Substitutions in a minibinder against an AlpA family phage regulatory protein

The target is an AlpA family phage regulatory protein from Betaproteobacteria, possibly a single domain of it. The site is a largely helical surface where exposed hydrophobic side chains lie among serines and arginines.

Target sequence: MLQISRSTAQAPTPALEKVPAAARRMGCSISGVYREIRAKRLGPLVKLSARSSALPSASVDSWIAARIAEAKQNTTGEKTDSAV

Starting binder, 93 residues: SSEEEEEEEDEEVIELFANYVVNELLQLMEEQGGGEEGARKAFEKLVADFDEADKKMLKRSYSKNAKRLRKVFPRKQARWLIKYIKEFIKANQ

The two are predicted to dock like this:
Amino acid sequence: MLQISRSTAQAPTPALEKVPAAARRMGCSISGVYREIRAKRLGPLVKLSARSSALPSASVDSWIAARIAEAKQNTTGEKTDSAV
Amino acid sequence: SSEEEEEEEDEEVIELFANYVVNELLQLMEEQGGGEEGARKAFEKLVADFDEADKKMLKRSYSKNAKRLRKVFPRKQARWLIKYIKEFIKANQ
């Protein structure tokens, strides 16, 4: 039901992808993508032309992997020490 | 802790988002044509992917967008796009 589908396979992954596509893959807002770029957790934003920019798809992949790893750590770390 | 990022948005993030909006509208207007209907369709395509956070950011970046649109677009196109941004913000309060 809560299928975050990894089988939403792209045709051959382009080396660069546009911000709205990155937002969809990351599961966040377009503004959230720019926050991550500002924070240097994502990027760099690559200028294709004067008015066109994109993100390295590898950077988006790494961002996703890092978020998943953090979620696993937080879940594991939420095991409580209540047996004091 | 994401609560440290609070109510205030980083000015640079607001600027990045405003740049995205203007550049995307430039590309979409070329695709849709330069008339008022083309401007409306371009704006509708822009916001089609906006979630609640993006709607809030559009409101926060309004002054920057209005300023940039007047700088970059012909006068009539800027007026139409600013109108649509205002209407969208109002409808999504």
């Amino acid at each position: 039901m809560l299928q975050i589908s990894r089988s939403t396979a792209q045709a051959p992954t382009p080396a660069l992808e546009k911000v709205p596509a990155a937002a969809r893959r990351m599961g966040c807002s377009i503004s959230g993508v720019y926050r991550e770029i500002r924070a240097k957790r994502l990027g760099p934003l690559v200028k294709l032309s004067a008015r066109s920019s994109a993100l390295p798809s590898a950077s988006v992949d790494s961002w996703i992997a890092a978020r998943i790893a953090e979620a696993k750590q937080n879940t594991t770390g939420e095991k409580t020490d209540s047996a004091v | 802790s994401s609560e440290e990022e609070e109510e205030e948005e980083d000015e640079e993030v607001i600027e990045l988002f405003a740049n995205y909006v203007v550049n995307e509208l430039l590309q979409l207007m070329e695709e849709q044509g330069g008339g008022e209907e083309g401007a409306r369709k371009a704006f509708e395509k822009l916001v089609a992917d906006f979630d609640e956070a993006d709607k809030k950011m559009l409101k926060r970046s309004y002054s920057k967008n209005a300023k940039r649109l007047r700088k970059v677009f012909p006068r009539k196109q800027a007026r139409w796009l600013i109108k649509y941004i205002k209407e969208f913000i109002k409808a999504n309060q």

All structures and binding changes described here come from computation, and none from experiment. Target residues are always labelled as such, and all others belong to the binder. The binder meets the site mainly through helices 2 and 4 and the loops leading into them. Each mutant is made from, and compared with, the best design so far, called the reference.

1. Phe17 to Ser and Leu26 to Gln. Both lie in helix 2, with Phe17 against target Ile30 and Ser31, and Leu26 against target Arg51. The pair is predicted to be severely damaging. The mutant cannot be placed reliably on the target, so its contacts are unknown. Losing hydrophobic surface at separate points along the helix is a plausible cause.

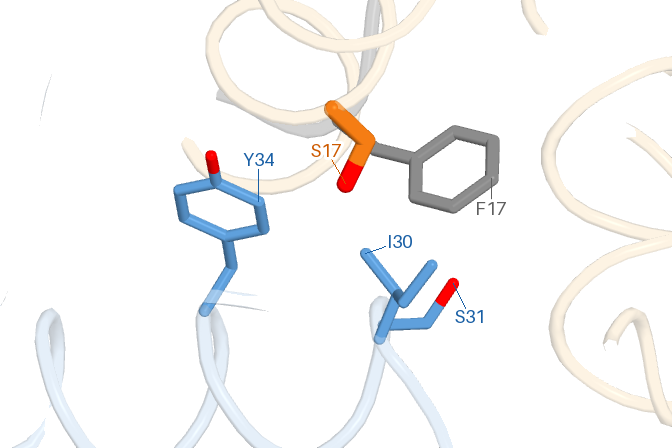
Phe17 to Ser near target Ile30, Ser31 and Tyr34, with the old side chain gray, the new one orange and target residues blue. These views use one predicted model apiece and draw its polar contacts as dashes; some don't hold up in repeat predictions, and the text doesn't count them.

2. Val13 to Glu and Phe50 to Met. Val13, in helix 2, nestles among target Tyr34, Arg35 and Arg38, while Phe50, in the loop before helix 4, covers target Ile30. The predicted effect is strongly negative. Glu13 forms a salt bridge with target Arg35, but Glu9 loses its own, and Met50 does not stay on the target. The new charge pair may merely replace an existing one while hydrophobic contact is lost.

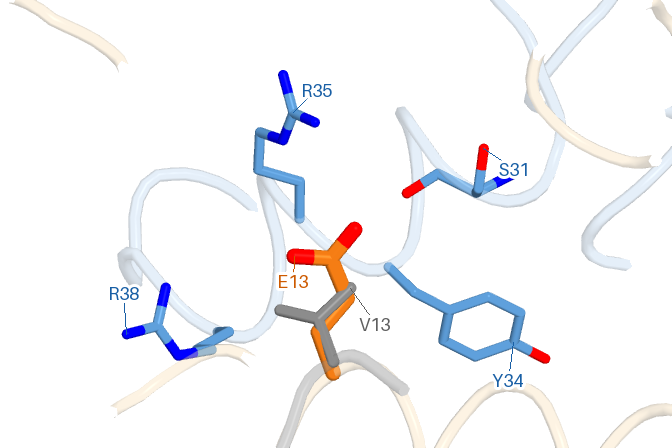
Val13 to Glu, with target Ser31, Tyr34, Arg35 and Arg38.

3. Phe17 to Asn and Asp54 to Tyr. Phe17 touches target Ile30 and Ser31. Asp54, in helix 4, sits against target Ser29 and Ile30 and hydrogen bonds to target Ser31 and the backbone of target Ile30 and Ser31. Binding is predicted to weaken greatly, and no dependable binding mode emerges. Tyrosine probably cannot reproduce the compact hydrogen bonding of a carboxylate, and asparagine offers little nonpolar surface. Either could be responsible.

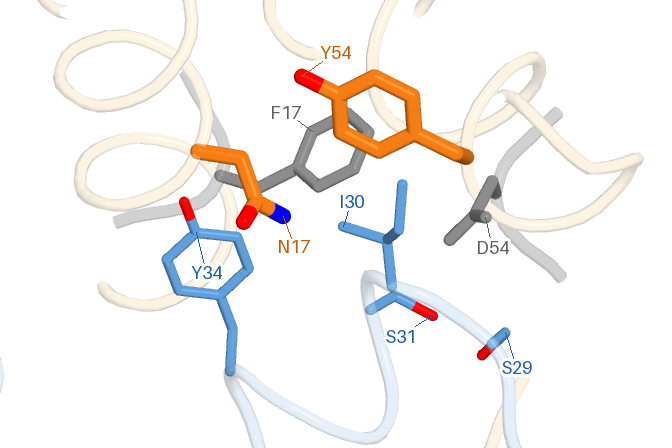
Asp54 to Tyr and Phe17 to Asn, with target Ser29, Ile30, Ser31 and Tyr34.

4. Leu16 to Met and Gln27 to Asn. In helix 2, Leu16 rests on target Tyr34 and Gln27 hydrogen bonds to target Lys18. This mutant is predicted to be advantageous and becomes the reference. Met16 keeps target Tyr34 and also reaches target Arg38, while Asn27 bonds to the backbone of target Arg51 instead. The flexible methionine and the shorter amide may each fit better, but their contributions cannot be separated.

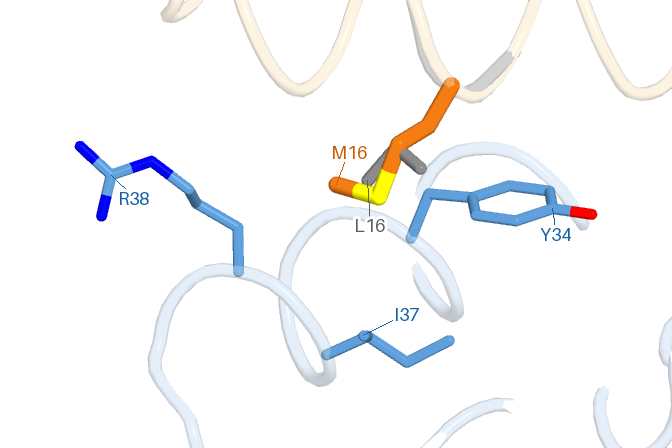
Leu16 to Met, with target Tyr34, Ile37 and Arg38.

5. Ala53 to Asn and Asp54 to Asn. In helix 4, Ala53 only grazes target Ser29 and Ser31, whereas Asp54 hydrogen bonds to target Ile30 and Ser31. The substitutions are predicted to be highly deleterious. Asn53 remains peripheral, Asn54 keeps only the bond to the backbone of target Ile30, and Phe50 and Asp51 lose their hold on the target. An amide has nearly the shape of a carboxylate but trades an acceptor for a donor, so charge and acceptor capacity probably matter at position 54.

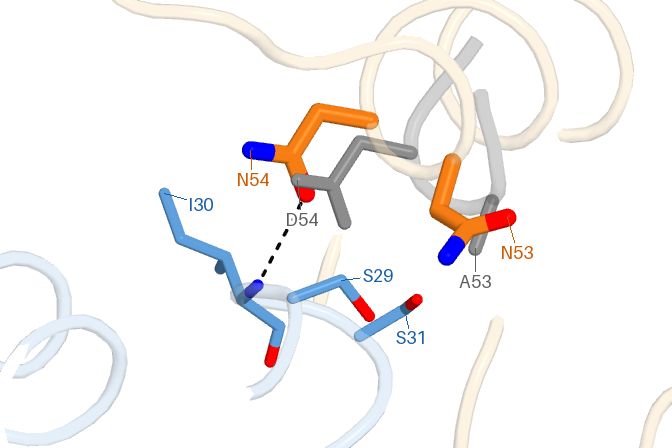
Asp54 to Asn and Ala53 to Asn, with target Ser29, Ile30 and Ser31.

6. Asp49 to Glu and Phe50 to Ser. Asp49, in helix 3, forms a salt bridge with target Arg24, and Phe50 lies against target Ile30. The predicted effect is negative. Neither new residue keeps a lasting contact. Glutamate preserves the charge but perhaps misplaces it, and serine, like methionine earlier, does not reproduce the contact made by the aromatic ring.

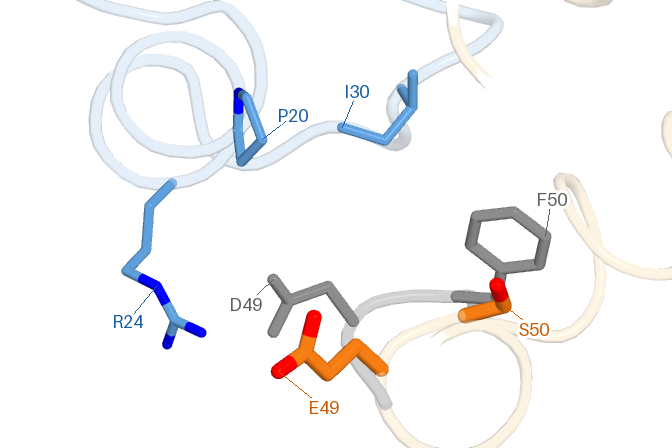
Asp49 to Glu and Phe50 to Ser, with target Pro20, Arg24 and Ile30.

7. Asp10 to Thr and Val13 to Asp. Asp10, in the loop before helix 2, forms a salt bridge with target Arg38, and Val13 touches target Tyr34, Arg35 and Arg38. The mutant is predicted to weaken binding substantially. Thr10 still touches target Arg38, but the salt bridge passes to Asp13, which gives up target Tyr34 and Arg35. Glu9 also loses its salt bridge. Despite the surrounding arginines, an acid at position 13 again seems a poor exchange for nonpolar contact.

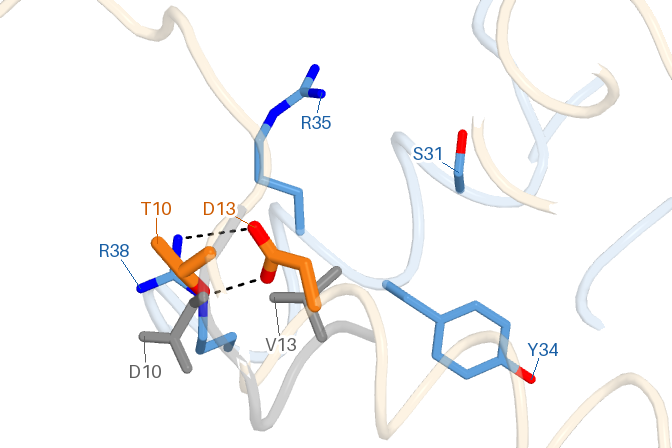
Val13 to Asp and Asp10 to Thr, with target Ser31, Tyr34, Arg35 and Arg38.

8. Asp10 to His and Asn23 to Gln. Asp10 pairs with target Arg38, and Asn23, in helix 2, leans on target Arg51. The change is predicted to be deleterious. Gln23 retains its contact, while His10 meets target Arg38 through a hydrogen bond in place of the salt bridge. The missing charge attraction is the likelier explanation, although the longer amide could contribute.

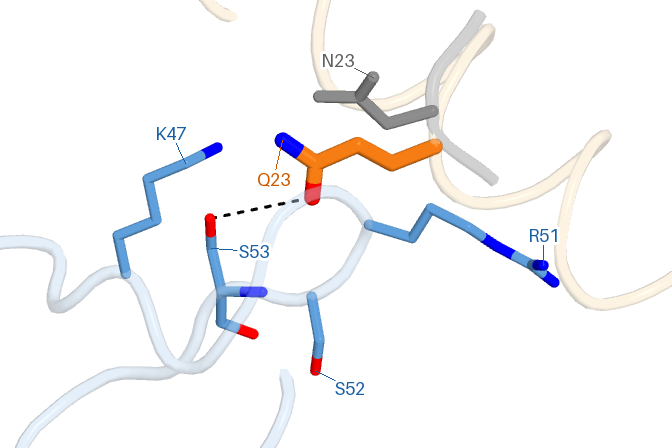
Asn23 to Gln, with target Lys47, Arg51, Ser52 and Ser53.

9. Tyr20 to Met and Ala53 to Phe. Tyr20, in helix 2, spans target Pro20, Ile30 and Tyr34, and Ala53 lies just at the edge of target Ser29 and Ser31. A large negative effect is predicted. Met20 retains only target Tyr34, Phe53 settles against target Ser29, and Met16 loses target Arg38. A flexible chain probably covers this hydrophobic patch less well than a flat ring, and the added bulk at position 53 may also shift the binder.

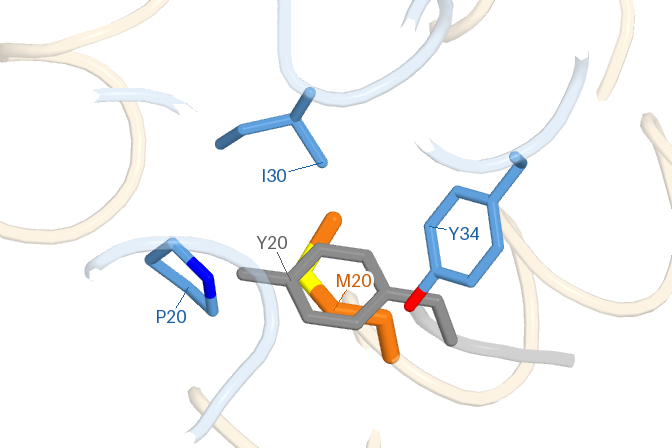
Tyr20 to Met, with target Pro20, Ile30 and Tyr34.

10. Asp10 to Tyr and Tyr20 to Ile. Asp10 supplies a salt bridge to target Arg38, and Tyr20 covers target Pro20, Ile30 and Tyr34. Together the substitutions are predicted to be very damaging, and the binder's position becomes uncertain. Removing a charge pair and exchanging a broad ring for a shorter, branched side chain could both contribute.

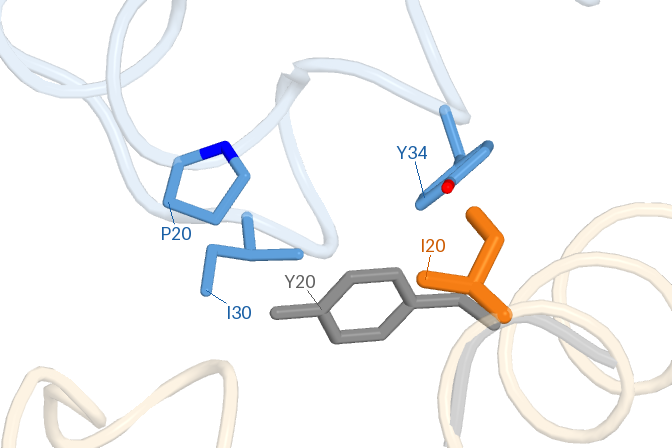
Tyr20 to Ile, overlaid on the reference's pose, with target Pro20, Ile30 and Tyr34.

11. Glu12 to Met and Val13 to Thr. Glu12, in helix 2, forms a salt bridge with target Arg38, and Val13 contacts target Tyr34, Arg35 and Arg38. Binding is predicted to weaken. Met12 touches target Arg38 without the charge pairing, and Thr13 keeps only target Tyr34 and Arg35, although Met16 gains target Ile37. Threonine resembles valine in shape, so its polar hydroxyl may be the difficulty, as may the lost acid next to it.

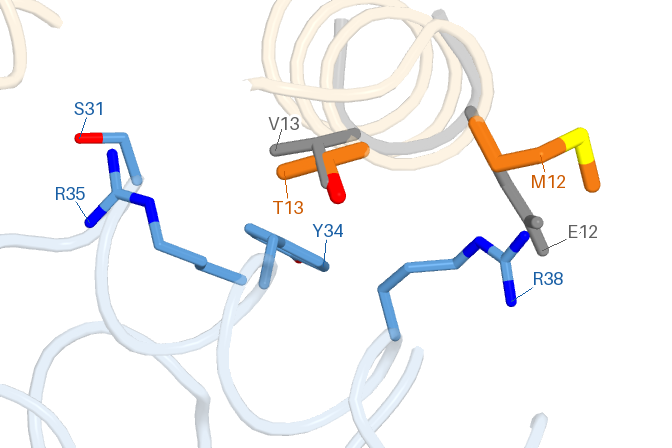
Val13 to Thr and Glu12 to Met, with target Ser31, Tyr34, Arg35 and Arg38.

12. Glu6 to Leu and Ala53 to Asp. Glu6, in helix 1, has no persistent contact with the target, and Ala53 just brushes target Ser29 and Ser31. The pair is predicted to be beneficial, and both substitutions enter the reference. Asp53 hydrogen bonds to target Ser29 and forms a salt bridge with target Arg35, while Phe17 loses target Ser31. Leu6 stays off the interface, so the gain probably comes from Asp53, though it is not tested alone. Its carboxylate offers a charge pairing that asparagine and phenylalanine could not.

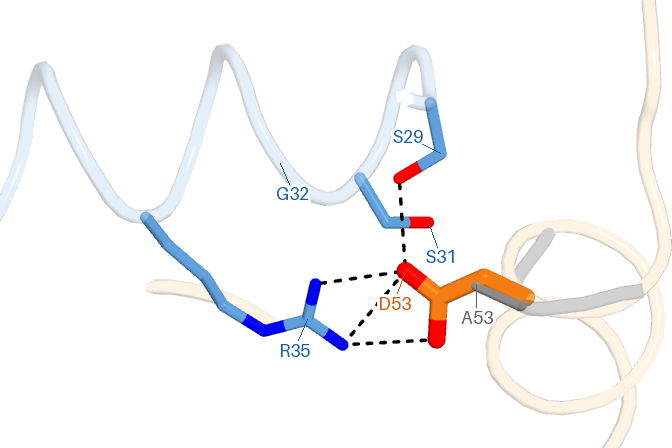
Ala53 to Asp, with target Ser29, Ser31, Gly32 and Arg35.

13. Glu15 to Met and Ile85 to Thr. These residues, in helices 2 and 5 respectively, do not engage the target. The mutant is predicted to be neutral, so the reference stands. Neither replacement reaches the target, which probably explains the lack of effect, and Glu9 loses only its nonpolar contact with target Arg35.

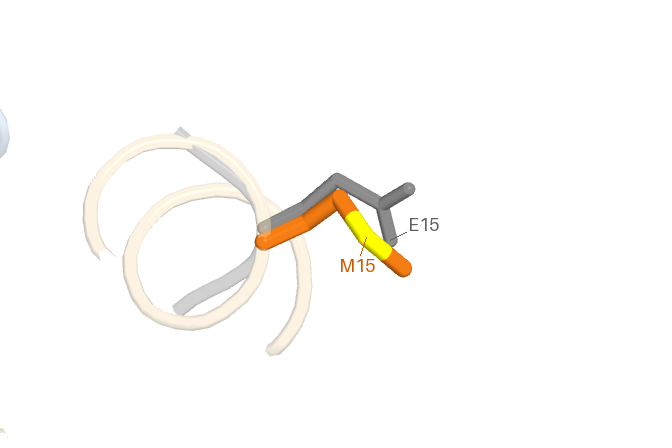
Glu15 to Met, with no target residue near enough to be drawn.

14. Tyr20 to His and Glu30 to Asp. Tyr20 lies across target Pro20, Ile30 and Tyr34, and in the current reference Glu30, in helix 2, forms a salt bridge with target Arg51. The substitutions are predicted to be tolerated, but offer no gain and are not kept. His20 preserves the contacts of tyrosine and adds a hydrogen bond to target Tyr34. Asp30 loses the salt bridge, and Glu9 sits less closely against target Arg35. A flat ring may be what position 20 needs, although a gain there could be masking a loss at position 30.

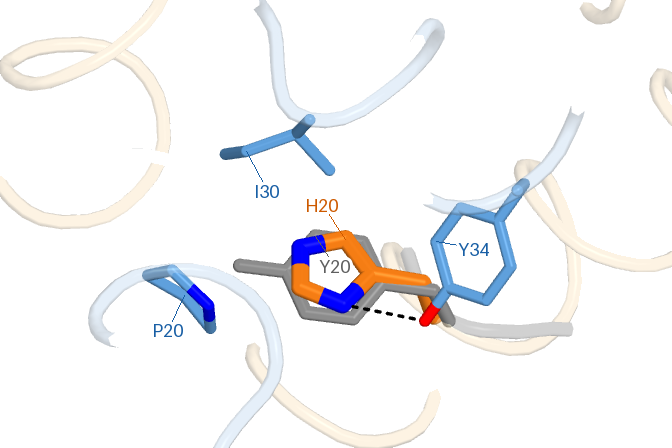
Tyr20 to His, with target Pro20, Ile30 and Tyr34.

15. Glu30 to Pro and Met57 to Tyr. Glu30 pairs with target Arg51, and Met57, in helix 4, rests on target Ser31. This combination is predicted to weaken binding sharply. Pro30 is out of contact, Tyr57 keeps target Ser31 and Phe17 regains it, but Glu9 and Asp10 lose their salt bridges. Since the previous mutant tolerated losing the Glu30 salt bridge, helix distortion by proline or crowding by tyrosine is a likelier cause.

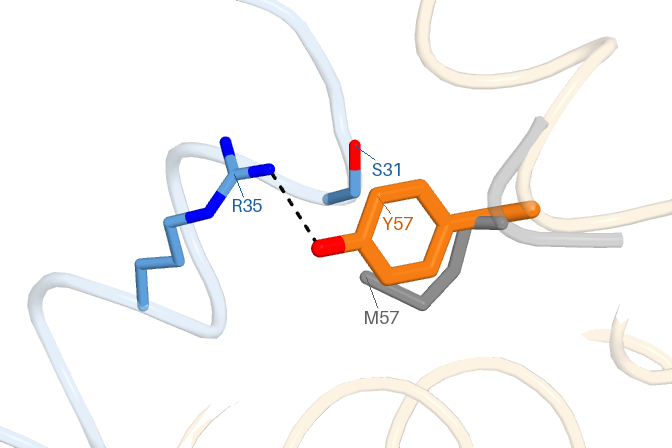
Met57 to Tyr, with target Ser31 and Arg35.

16. Glu8 to Gly and Tyr20 to His. Glu8, in helix 1, makes no regular contact with the target, while Tyr20 covers target Pro20, Ile30 and Tyr34. The predicted effect is neutral, and the reference is unchanged. Gly8 stays clear of the target, and His20 again keeps the contacts of tyrosine and hydrogen bonds to target Tyr34. With Glu30 intact this time, histidine looks more like an equivalent of tyrosine than an improvement.

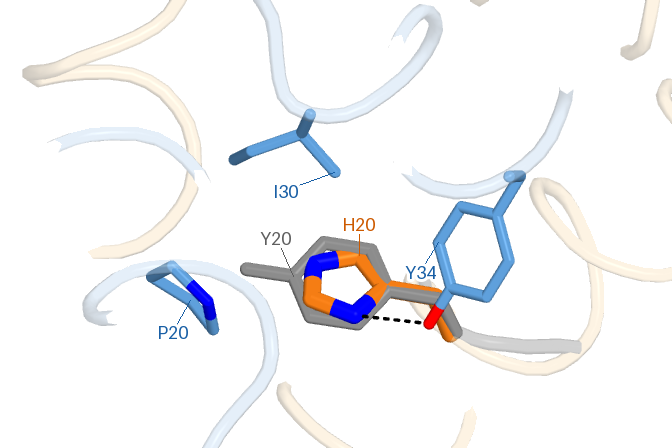
Tyr20 to His in this mutant, with target Pro20, Ile30 and Tyr34.

17. Asp10 to Glu and Asp54 to Pro. Asp10 pairs with target Arg38, and Asp54 hydrogen bonds to target Ile30 and Ser31. The mutant is predicted to be strongly deleterious. Glu10 switches to target Arg35, which Glu9 abandons. Pro54 only skims target Ile30, and Asp51 loses target Ser29. Proline's side chain cannot accept hydrogen bonds, and the longer acid at position 10 may compete with its neighbour.

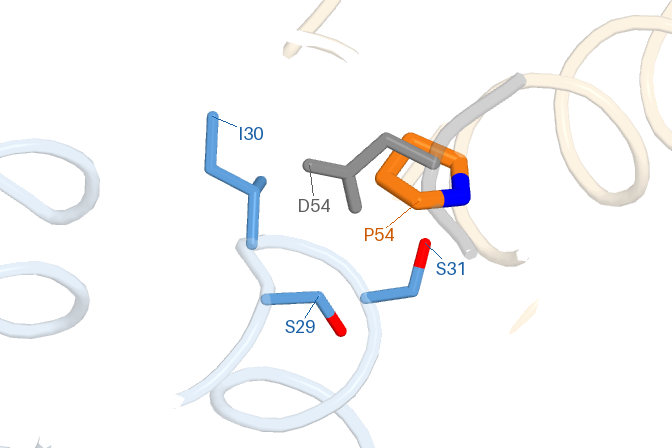
Asp54 to Pro, with target Ser29, Ile30 and Ser31.

18. Glu24 to Pro and Arg60 to Val. Glu24, in helix 2, has no stable contact with the target, and Arg60, in helix 4, sits near the like charge of target Arg35. The predicted effect is strongly negative, with no trustworthy placement of the binder. The earlier contacts do not explain this. Proline probably disrupts the main binding helix, which would hide any benefit from removing the repulsion.

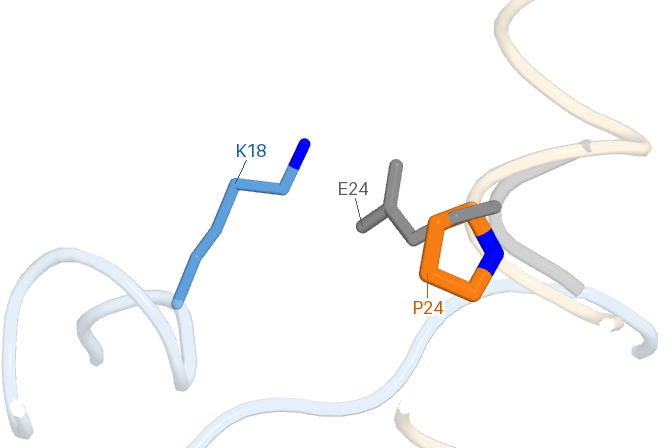
Glu24 to Pro, overlaid on the reference's pose, with target Lys18.

The best design overall is mutant 12, which carries Glu6 to Leu, Leu16 to Met, Gln27 to Asn and Ala53 to Asp. It is predicted to bind more strongly than the starting binder, and its interface is modelled with confidence.

Final binder: SSEEELEEEDEEVIEMFANYVVNELLNLMEEQGGGEEGARKAFEKLVADFDEDDKKMLKRSYSKNAKRLRKVFPRKQARWLIKYIKEFIKANQ

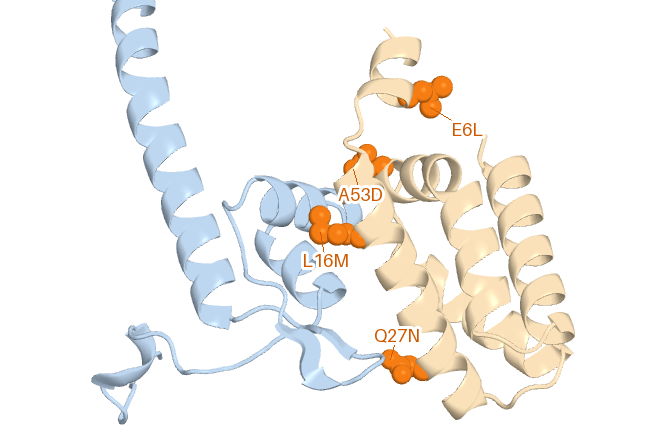
The final complex, with the target pale blue, the binder pale orange and the side chains that differ from the start as orange spheres.

Every mutant pairs two substitutions, so preferences at single positions are inferences. The predictions favor a hydrophobic centre over target Pro20, Ile30 and Tyr34, made of a small nonpolar Val13, Met16, phenylalanines at positions 17 and 50, and a flat ring at position 20, either tyrosine or histidine.

Around that centre, they favor acids of the right length. Asp54 accepts hydrogen bonds from target Ile30 and Ser31, and every mutant replacing it fares far worse. Asp53 links target Ser29 and Arg35, while Glu9 and Asp10 pair with target Arg35 and Arg38 respectively. At the other end of helix 2, Asn23, Leu26 and Asn27 meet target Arg51, where the Glu30 salt bridge appears dispensable.

The predictions argue against polar or charged residues at positions 13 and 17, loss of the rings at positions 20 and 50, replacement of Asp10 or Asp54 even by close relatives, and proline in the binding helices.